# Shaping a minibinder against Cthe_0151

A tyrosine on a helix of the bacterial UPF0297 protein Cthe_0151 marks this binding site, and side chains from three strands of a 92-residue minibinder gather around it. All structures and outcomes here are computed rather than measured, so read every effect on binding as a prediction.

Target sequence: MSNNETMMFNVEKEKVNEARELLVSVYKALKEKGYNPINQIVGYILSGDPTYITNHLDARSSIRKVERDELLEEILRCYLEECIGKEGSV

Starting binder: SKLEELREKAYELVKDFVERENEEEGAEFSVKFHPRLYHVMILEEDEDQILFLNLRNNEDGKPQIDIWPEPAYEETLSGLLKKLKELGEEYQ

Computed backbone of the complex, before any changes:
């Protein structure tokens, strides 16, 4: 039981790191092409249409490696944990 | 609604431009329309976004077009961009 819990925790941590790194790299690629990266990423997440994401720096291929719900989960987790943590900190 | 009306008119301008460029200049442009998101795009070769339109109501409740051209295509798009700006001004 404890080994399975450790493996499940490590898999979740690896997914969080992968989605975070991917979002940062996709954001940078979109920014370099002159887009509003937030609009493009939101459009992709909501529609599933990969043409929202530039091919520049292989960003389109990269963002497809993670499911859209996993991307959204990371965004919400990161934002809410940071915002709630700051409000609750001394 | 006025936003849906603006969206329809913007879509028609984009569609007419793409058809003309393909027929007259041999371009390989296509239009992609995401009506529920209020987005209109021009793609080159069905892959590369060269124009993105975001249609929304501004803080005064009036419909507005945010226009995002790929910098390398600004001259190619110049006539369309002018028409889109004029269309957006009609709703202010």
């Amino acid at each position: 039981m404890s080994n399975n819990e450790t493996m499940m925790f490590n898999v979740e941590k690896e997914k969080v790191n992968e989605a975070r790194e991917l979002l940062v790299s996709v954001y940078k690629a979109l920014k370099e092409k002159g887009y509003n990266p937030i609009n493009q990423i939101v459009g992709y997440i909501l529609s599933g249409d990969p043409t929202y994401i530039t091919n520049h720096l292989d960003a389109r291929s990269s963002i497809r490696k993670v499911e859209r719900d996993e991307l959204l989960e990371e965004i919400l987790r990161c934002y809410l944990e940071e915002c709630i943590g700051k409000e609750g900190s001394v | 609604s006025k936003l849906e009306e603006l969206r329809e008119k913007a879509y028609e301008l984009v569609k007419d431009f793409v058809e003309r460029e393909n027929e007259e200049e041999g371009a390989e442009f296509s239009v992609k329309f995401h009506p529920r998101l209020y987005h209109v795009m021009i793609l080159e070769e069905d892959e590369d976004q060269i124009l993105f339109l975001n249609l929304r109501n501004n803080e005064d409740g009036k419909p507005q077009i945010d226009i995002w051209p790929e910098p390398a295509y600004e001259e190619t798009l110049s006539g369309l961009l002018k028409k889109l700006k004029e269309l957006g001004e009609e709703y202010q």

That tyrosine is target Tyr52, which meets binder His34, His39, Met41 and Phe52. Each trial mutates the working design, meaning the best binder so far. Target residues are always labelled as such, and all others belong to the binder.

## The sheet over target Thr51 and Tyr52

Trial 1 combines Leu43Ser, Gln49Met, Phe52Trp and Asn54His. Leu43 rests on target Thr51, Phe52 on target Tyr52, and Asn54 grazes target Asn39. Gln49 hydrogen-bonds with target Tyr35, Gln40 and Thr51. The variant comes out behind in the prediction. It has no reliable docked structure, so the cause stays open.

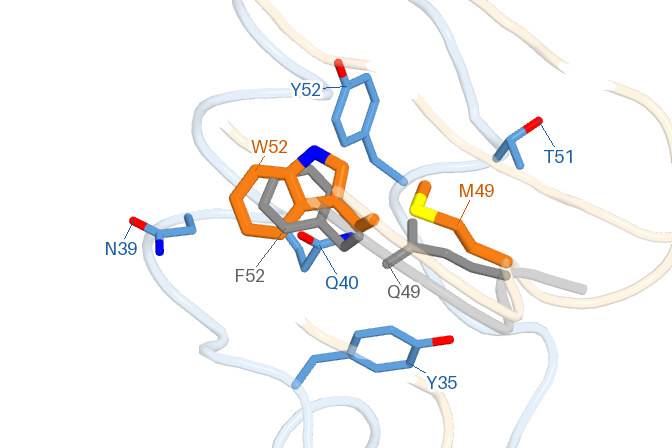
Gln49Met and Phe52Trp near target Tyr35, Gln40 and Tyr52, with old side chains gray, new ones orange and target residues blue. In every panel, a dashed line is a polar contact in that particular model; the text goes by what most predictions agree on, which may be fewer bonds.

Trial 2 makes Leu43Val and Phe52Leu, shrinking the side chains that cover target Thr51 and Tyr52. The calculation strongly disfavors the pair and cannot place the binder confidently. Both replacements are hydrophobic, which suggests that size or shape also matters.

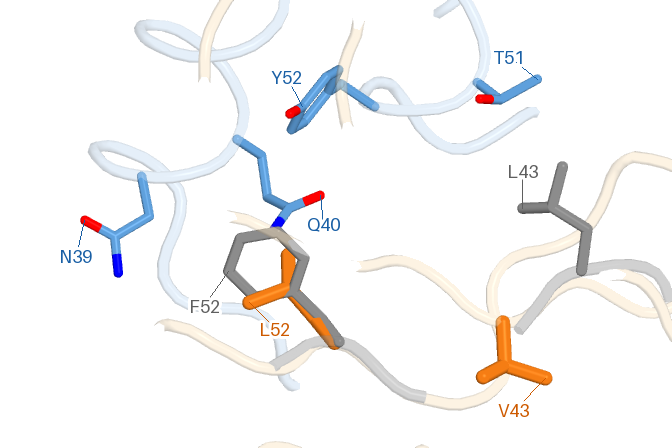
Phe52Leu and Leu43Val, laid onto the earlier design's pose, near target Thr51 and Tyr52.

Trial 3 brings Lys32Asn, Leu37Met, Gln49Asn and Asn54Arg. Lys32 forms a salt bridge with target Asp49 and Leu37 touches target Leu46, while Gln49 and Asn54 face target Gln40 and Asn39. The prediction is about level, and the starting design stays. Asn32 hydrogen-bonds to target Asp49 and Thr51, Met37 adds target Gly43, and Arg54 bonds to target Asn39. Asn49 keeps only target Tyr35, so gains and losses may cancel.

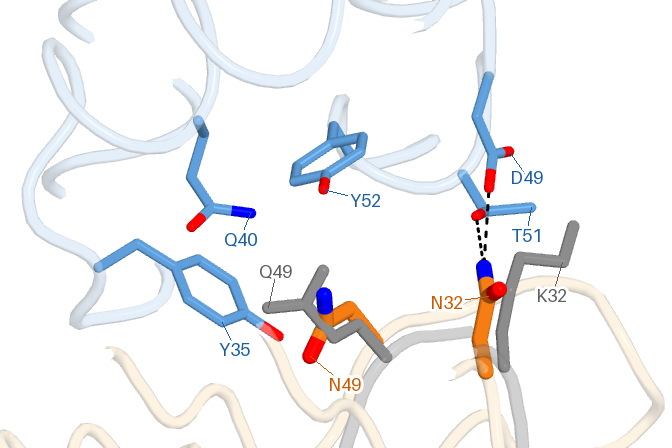
Gln49Asn and Lys32Asn with target Tyr35, Gln40, Asp49 and Thr51.

Trial 4 returns to the contacts with target Thr51 and Tyr52 through Leu43Ser and Phe52Thr. This variant falls far behind in the prediction, with no dependable pose. Small hydroxyl-bearing residues probably cannot supply the nonpolar surface of a leucine and a phenylalanine.

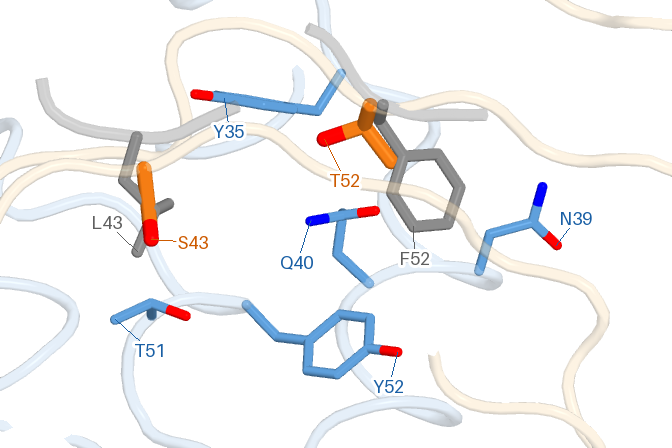
Phe52Thr and Leu43Ser beside target Thr51 and Tyr52.

Trial 5 pairs His39Ile with Gln49Ala. His39 lies against target Tyr52 and hydrogen-bonds to it, while Gln49 links target Tyr35, Gln40 and Thr51. The modelled interface deteriorates sharply, and no convincing arrangement emerges. Neither new side chain can hydrogen-bond, a plausible cost at either position.

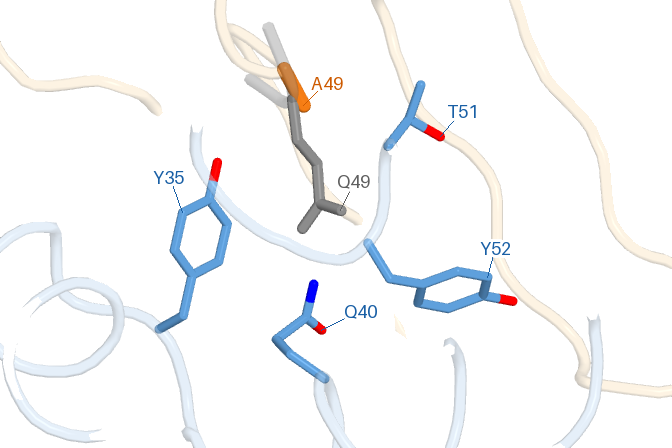
Gln49Ala among target Tyr35, Gln40, Thr51 and Tyr52.

## The flanks near target Asp49, Asn55 and Leu46

Trial 6 introduces Ser30Thr, His34Tyr, Asp48Glu and Asp60Asn. His34 contacts target Asp49 and Tyr52, Asp48 just reaches target Asn55, and the other two have no steady partner. The calculation favors this variant, and all four mutations enter the working design.

Tyr34 keeps the histidine's contacts and adds target Ser47. Glu48, one methylene longer than aspartate, hydrogen-bonds to target Thr54 and Asn55 and forms a salt bridge with target Arg60. Lys32 and Glu47 also gain contact with target Thr51. Greater reach at positions 34 and 48 is the likely benefit, although neither is tested alone.

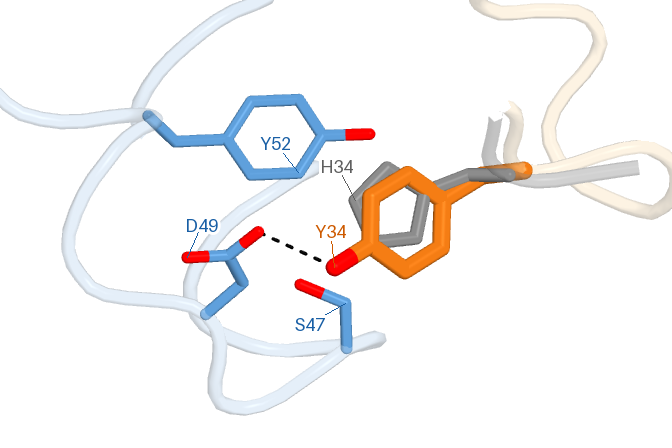
His34Tyr beside target Ser47, Asp49 and Tyr52.

Trial 7 tests Leu37His, in the loop touching target Leu46, and Trp68Phe, on the fourth strand against target Asn36. The pair is heavily disfavored by the calculation, and its placement is uncertain. A polar ring beside a leucine, a smaller aromatic surface, or both could be responsible.

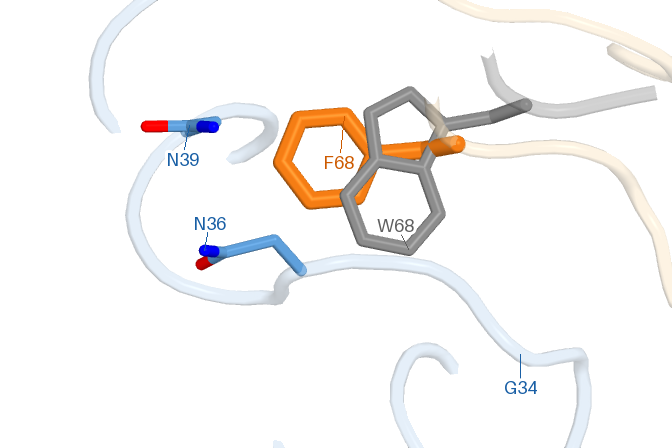
Trp68Phe near target Gly34, Asn36 and Asn39.

Trial 8 makes Glu4Lys in the first helix and Asp66Ser on the fourth strand, where neither original residue steadily touches the target. The prediction puts it far behind. The replacements make no steady contact either, but Lys32 loses its packing against target Asp49, as does Glu47 against target Thr51. Altered charge might matter, though the contacts do not explain so large a drop.

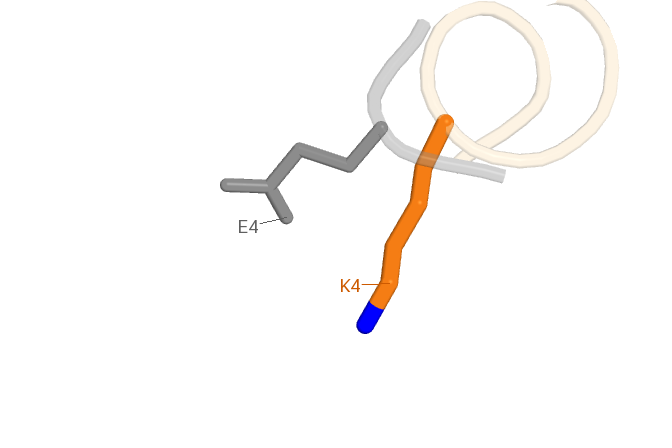
Glu4Lys, with no target residue close enough to draw.

Trial 9 combines Leu37Ile, at the contact with target Leu46, and Ser78Glu, at a second-helix position with no steady partner. The modelled interface deteriorates greatly. Ile37 touches target Leu46 and Ser47, yet contacts with target Thr51 and Thr54 are lost elsewhere. Isoleucine branches close to the backbone and may shift the loop, but Glu78 could also contribute.

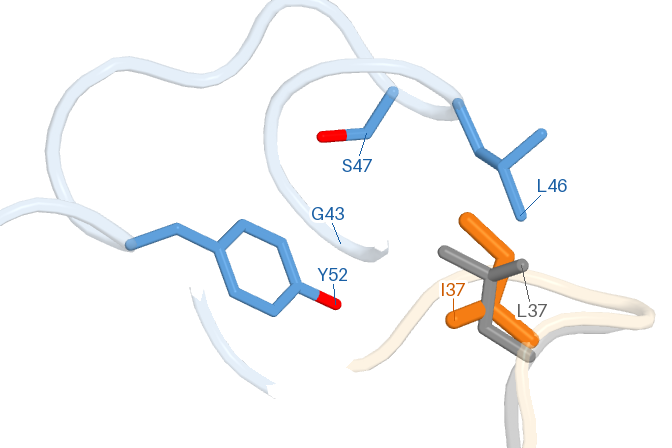
Leu37Ile facing target Gly43, Leu46 and Ser47.

## The third strand and its neighbors

Trial 10 applies Leu37Asp, Glu47Thr, Glu48Asp and Trp68Val. Leu37 and Trp68 meet target Leu46 and Asn36, while the two glutamates between them engage target Thr51, Thr54, Asn55 and Arg60. The variant trails badly in the prediction and lacks a trustworthy pose. Likely liabilities include a charge at a hydrophobic contact and shorter reach at the other three positions.

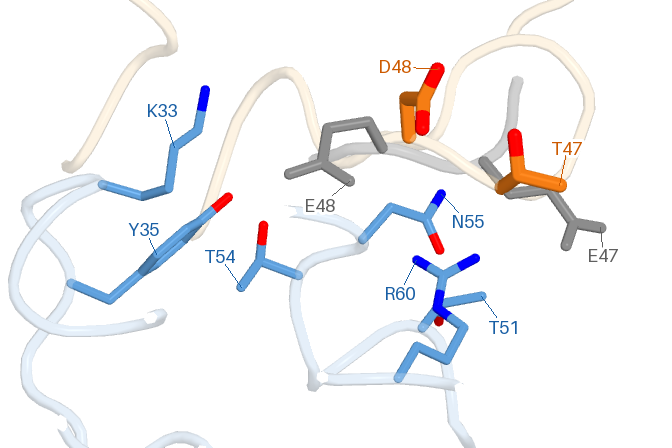
Glu48Asp and Glu47Thr near target Thr51, Thr54, Asn55 and Arg60.

Trial 11 makes Leu43Met over target Thr51 and Glu70Asn at a loop's salt bridge with target Lys33. The calculation disfavors it. Met43 still covers target Thr51, but Asn70 only brushes target Tyr35, and Glu48 loses its hydrogen bond to target Thr54. The missing charge or a subtly different seating of the sheet may account for this.

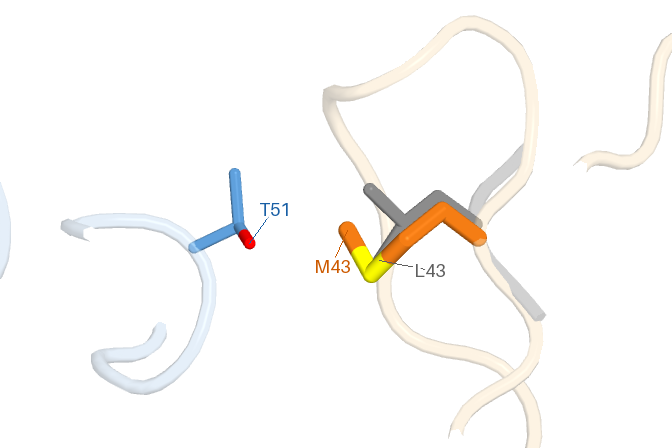
Leu43Met against target Thr51.

Trial 12 tries Gln49Leu and Phe52Asn. Gln49 bonds to target Gln40 and the backbone of target Thr51, and Phe52 now lies against target Gln40 and Tyr52. A large deterioration of the modelled interface follows. Leu49 retains only its packing with target Tyr35, while Asn52 bonds to target Gln40 but leaves target Tyr52. The polar and nonpolar roles of these positions appear not to be interchangeable.

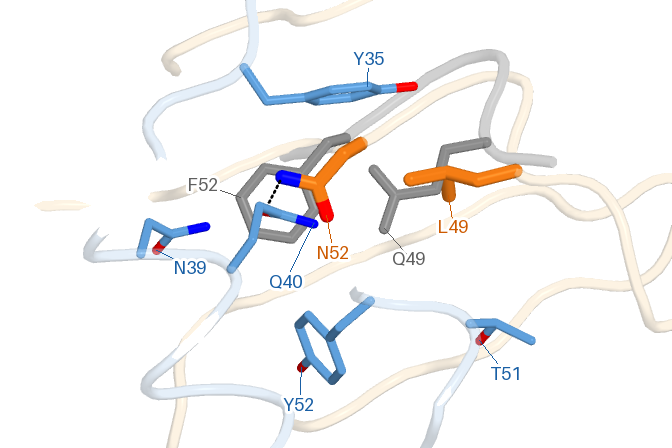
Gln49Leu and Phe52Asn with target Tyr35, Gln40 and Tyr52.

Trial 13 combines Tyr34Met, Leu43Gln, Glu48Phe and Glu70Lys, at residues whose partners include target Tyr52, Thr51, Arg60 and Lys33, respectively. It comes out far behind in the prediction, without a credible docking. Removing the acidic halves of two salt bridges probably hurts, and Lys70 may repel target Lys33, but four simultaneous changes obscure the cause.

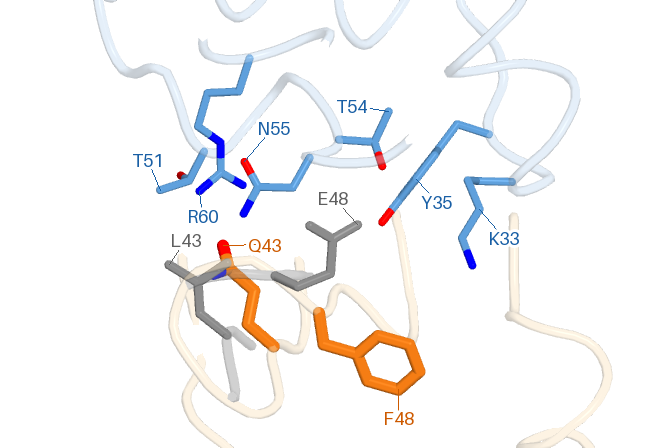
Glu48Phe and Leu43Gln near target Thr51, Thr54, Asn55 and Arg60.

## Around target Asn39 and Tyr35

Trial 14 makes Glu8Asp, at a first-helix position without steady target contact, and Asn54Thr, where the third strand grazes target Asn39. The variant comes out ahead in the prediction, and both mutations join the working design.

Binder Thr54 still only skims target Asn39, and Asp8 has no steady partner. The differences lie in a binder loop: Pro69 settles against target Gly34 and Tyr35, and Glu70 trades its salt bridge for a backbone-to-backbone hydrogen bond with target Gly34. Threonine suits β-strands and might steady the sheet, but the mutated residues' own contacts do not explain the gain.

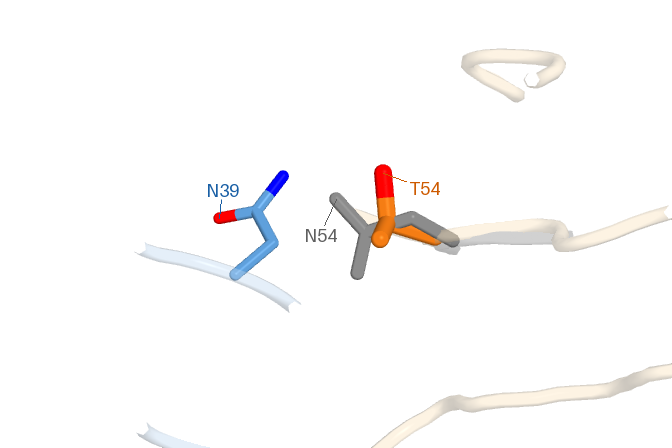
Asn54Thr beside target Asn39.

Trial 15 pairs His39Tyr, at a hydrogen bond with target Tyr52, and Thr54His, next to target Asn39. The calculation strongly disfavors them. Tyr39 keeps the bond and adds target Gly43, while His54 remains marginal. Some contacts form elsewhere, but Pro69 leaves target Gly34 and Tyr35, and Asp46 loses its backbone bond to target Asn55. The bulkier rings may nudge the binder out of position.

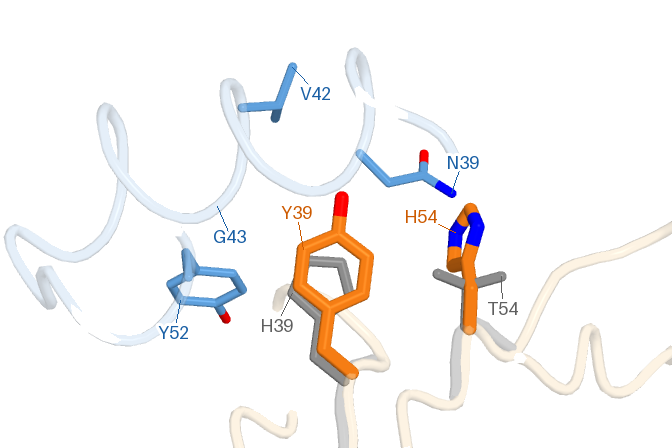
His39Tyr and Thr54His with target Asn39, Gly43 and Tyr52.

Trial 16 introduces Asp46Leu and Gln49Val. The backbone of loop residue Asp46 bonds to target Asn55, and Gln49 joins target Tyr35, Gln40 and Thr51. Here the modelled interface deteriorates markedly. Leu46 has no steady contact, and Val49 keeps only its backbone bond to target Tyr35. Valine probably lacks both the reach and the polarity to stand in for glutamine, though the loop change may share the blame.

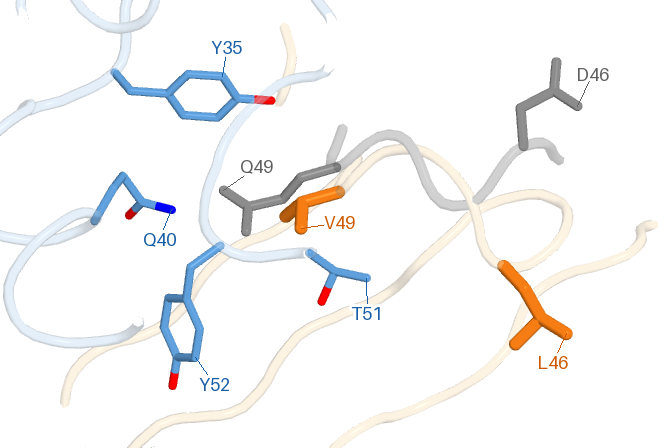
Gln49Val and Asp46Leu, shown with target Tyr35, Gln40 and Thr51.

## From target Arg60 to target Gly34

Trial 17 makes Leu43Gly, Glu48Lys, Ile50Lys and Thr54Asp. Leu43 covers target Thr51 and Glu48 pairs with target Arg60, while Ile50 and Thr54 lightly touch target Tyr35 and Asn39. The result lands far behind in the prediction. Asp54 gains a hydrogen bond to target Asn39, but Gly43 and Lys50 have no steady partners, and Lys48 merely brushes target Arg60. Lost packing and like charges placed together probably outweigh the new bond.

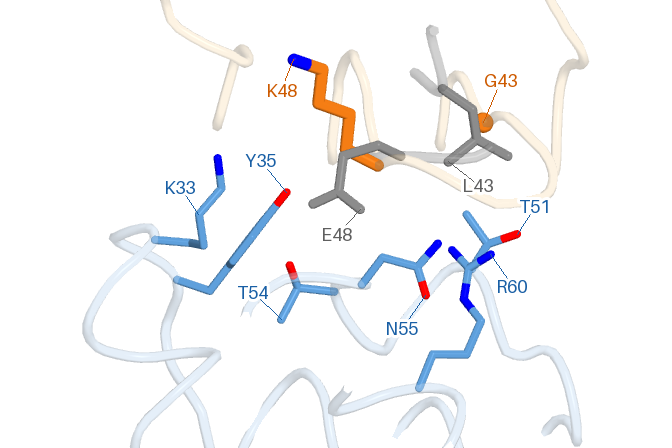
Glu48Lys and Leu43Gly near target Thr51, Asn55 and Arg60.

Trial 18 brings Glu23Lys, Asp66Glu, Pro69Ala and Thr76Gln. Of the original residues, only Pro69 has steady contacts, with target Gly34 and Tyr35. The calculation finds little difference, so the working design is retained. Ala69 gives up those contacts and Glu66 grazes target Asn39. Trp68 now meets target Gly34 and bonds to the backbone of target Lys33, which may compensate.

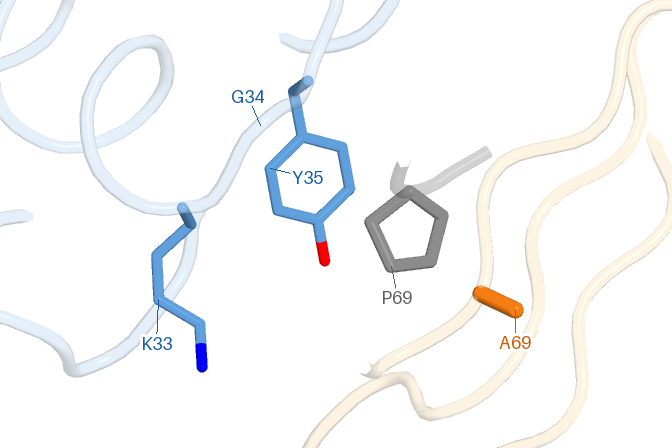
Pro69Ala beside target Lys33, Gly34 and Tyr35.

Trial 19 combines Tyr34His and Glu70Asp. Tyr34 touches target Ser47, Asp49 and Tyr52, and Glu70 has the backbone bond to target Gly34. This variant is disfavored by the calculation. His34 no longer reaches target Ser47, and Asp70 loses the backbone bond, only skimming target Lys33. That fits a benefit from tyrosine in trial 6, although the loop mutation could also explain it.

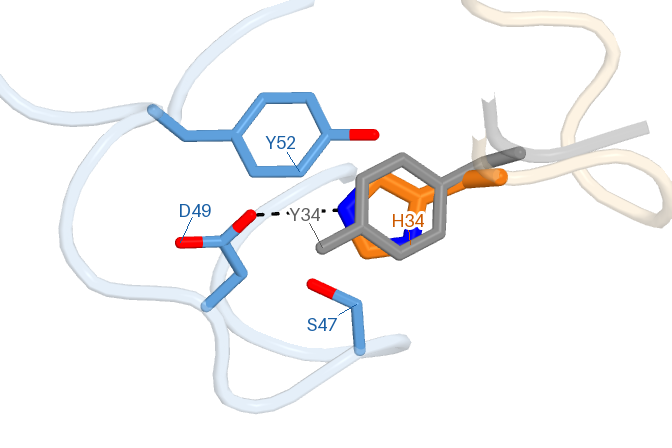
Tyr34His with target Ser47, Asp49 and Tyr52.

## The interface as a whole

The best design is the one from trial 14, carrying Glu8Asp, Ser30Thr, His34Tyr, Asp48Glu, Asn54Thr and Asp60Asn. It comes out far ahead of the start in the prediction, and its interface is modelled with confidence.

Final binder: SKLEELRDKAYELVKDFVERENEEEGAEFTVKFYPRLYHVMILEEDEEQILFLTLRNNENGKPQIDIWPEPAYEETLSGLLKKLKELGEEYQ

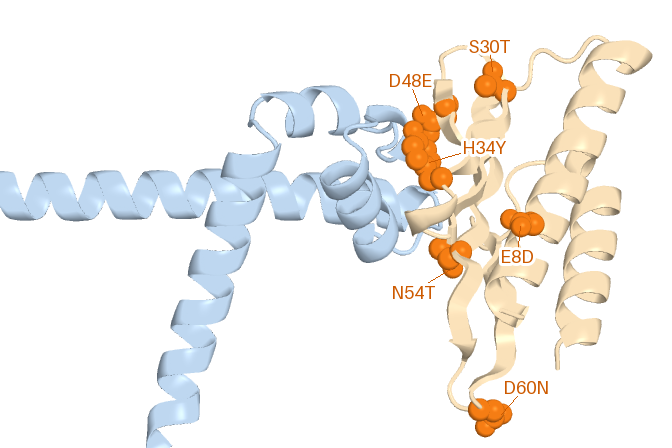
The whole final complex, with the target pale blue, the binder pale orange and side chains that differ from the start as orange spheres.

The predictions favor a binder that surrounds target Tyr52 with Tyr34, His39, Met41 and Phe52 and covers target Thr51 with Leu43. Beside this core they favor hydrophobic Leu37 against target Leu46 and the broad ring of Trp68 against target Tyr35 and Asn36. The polar positions call for reach and matching chemistry: glutamate at 48 for target Thr54, Asn55 and Arg60, an amide at 49 beside target Tyr35, and a hydrogen-bond donor at 32 for target Asp49. Thr54 and Glu70 belong to the favored combination, while Pro69 appears replaceable.

The calculations argue against small or polar residues at 43 and 52, nonpolar ones at 49, polar or β-branched ones at 37, and replacing His39 or Glu48. Even positions without target contacts deserve caution. Because every mutation comes with others, these preferences are inferences from combinations, best supported where several trials agree.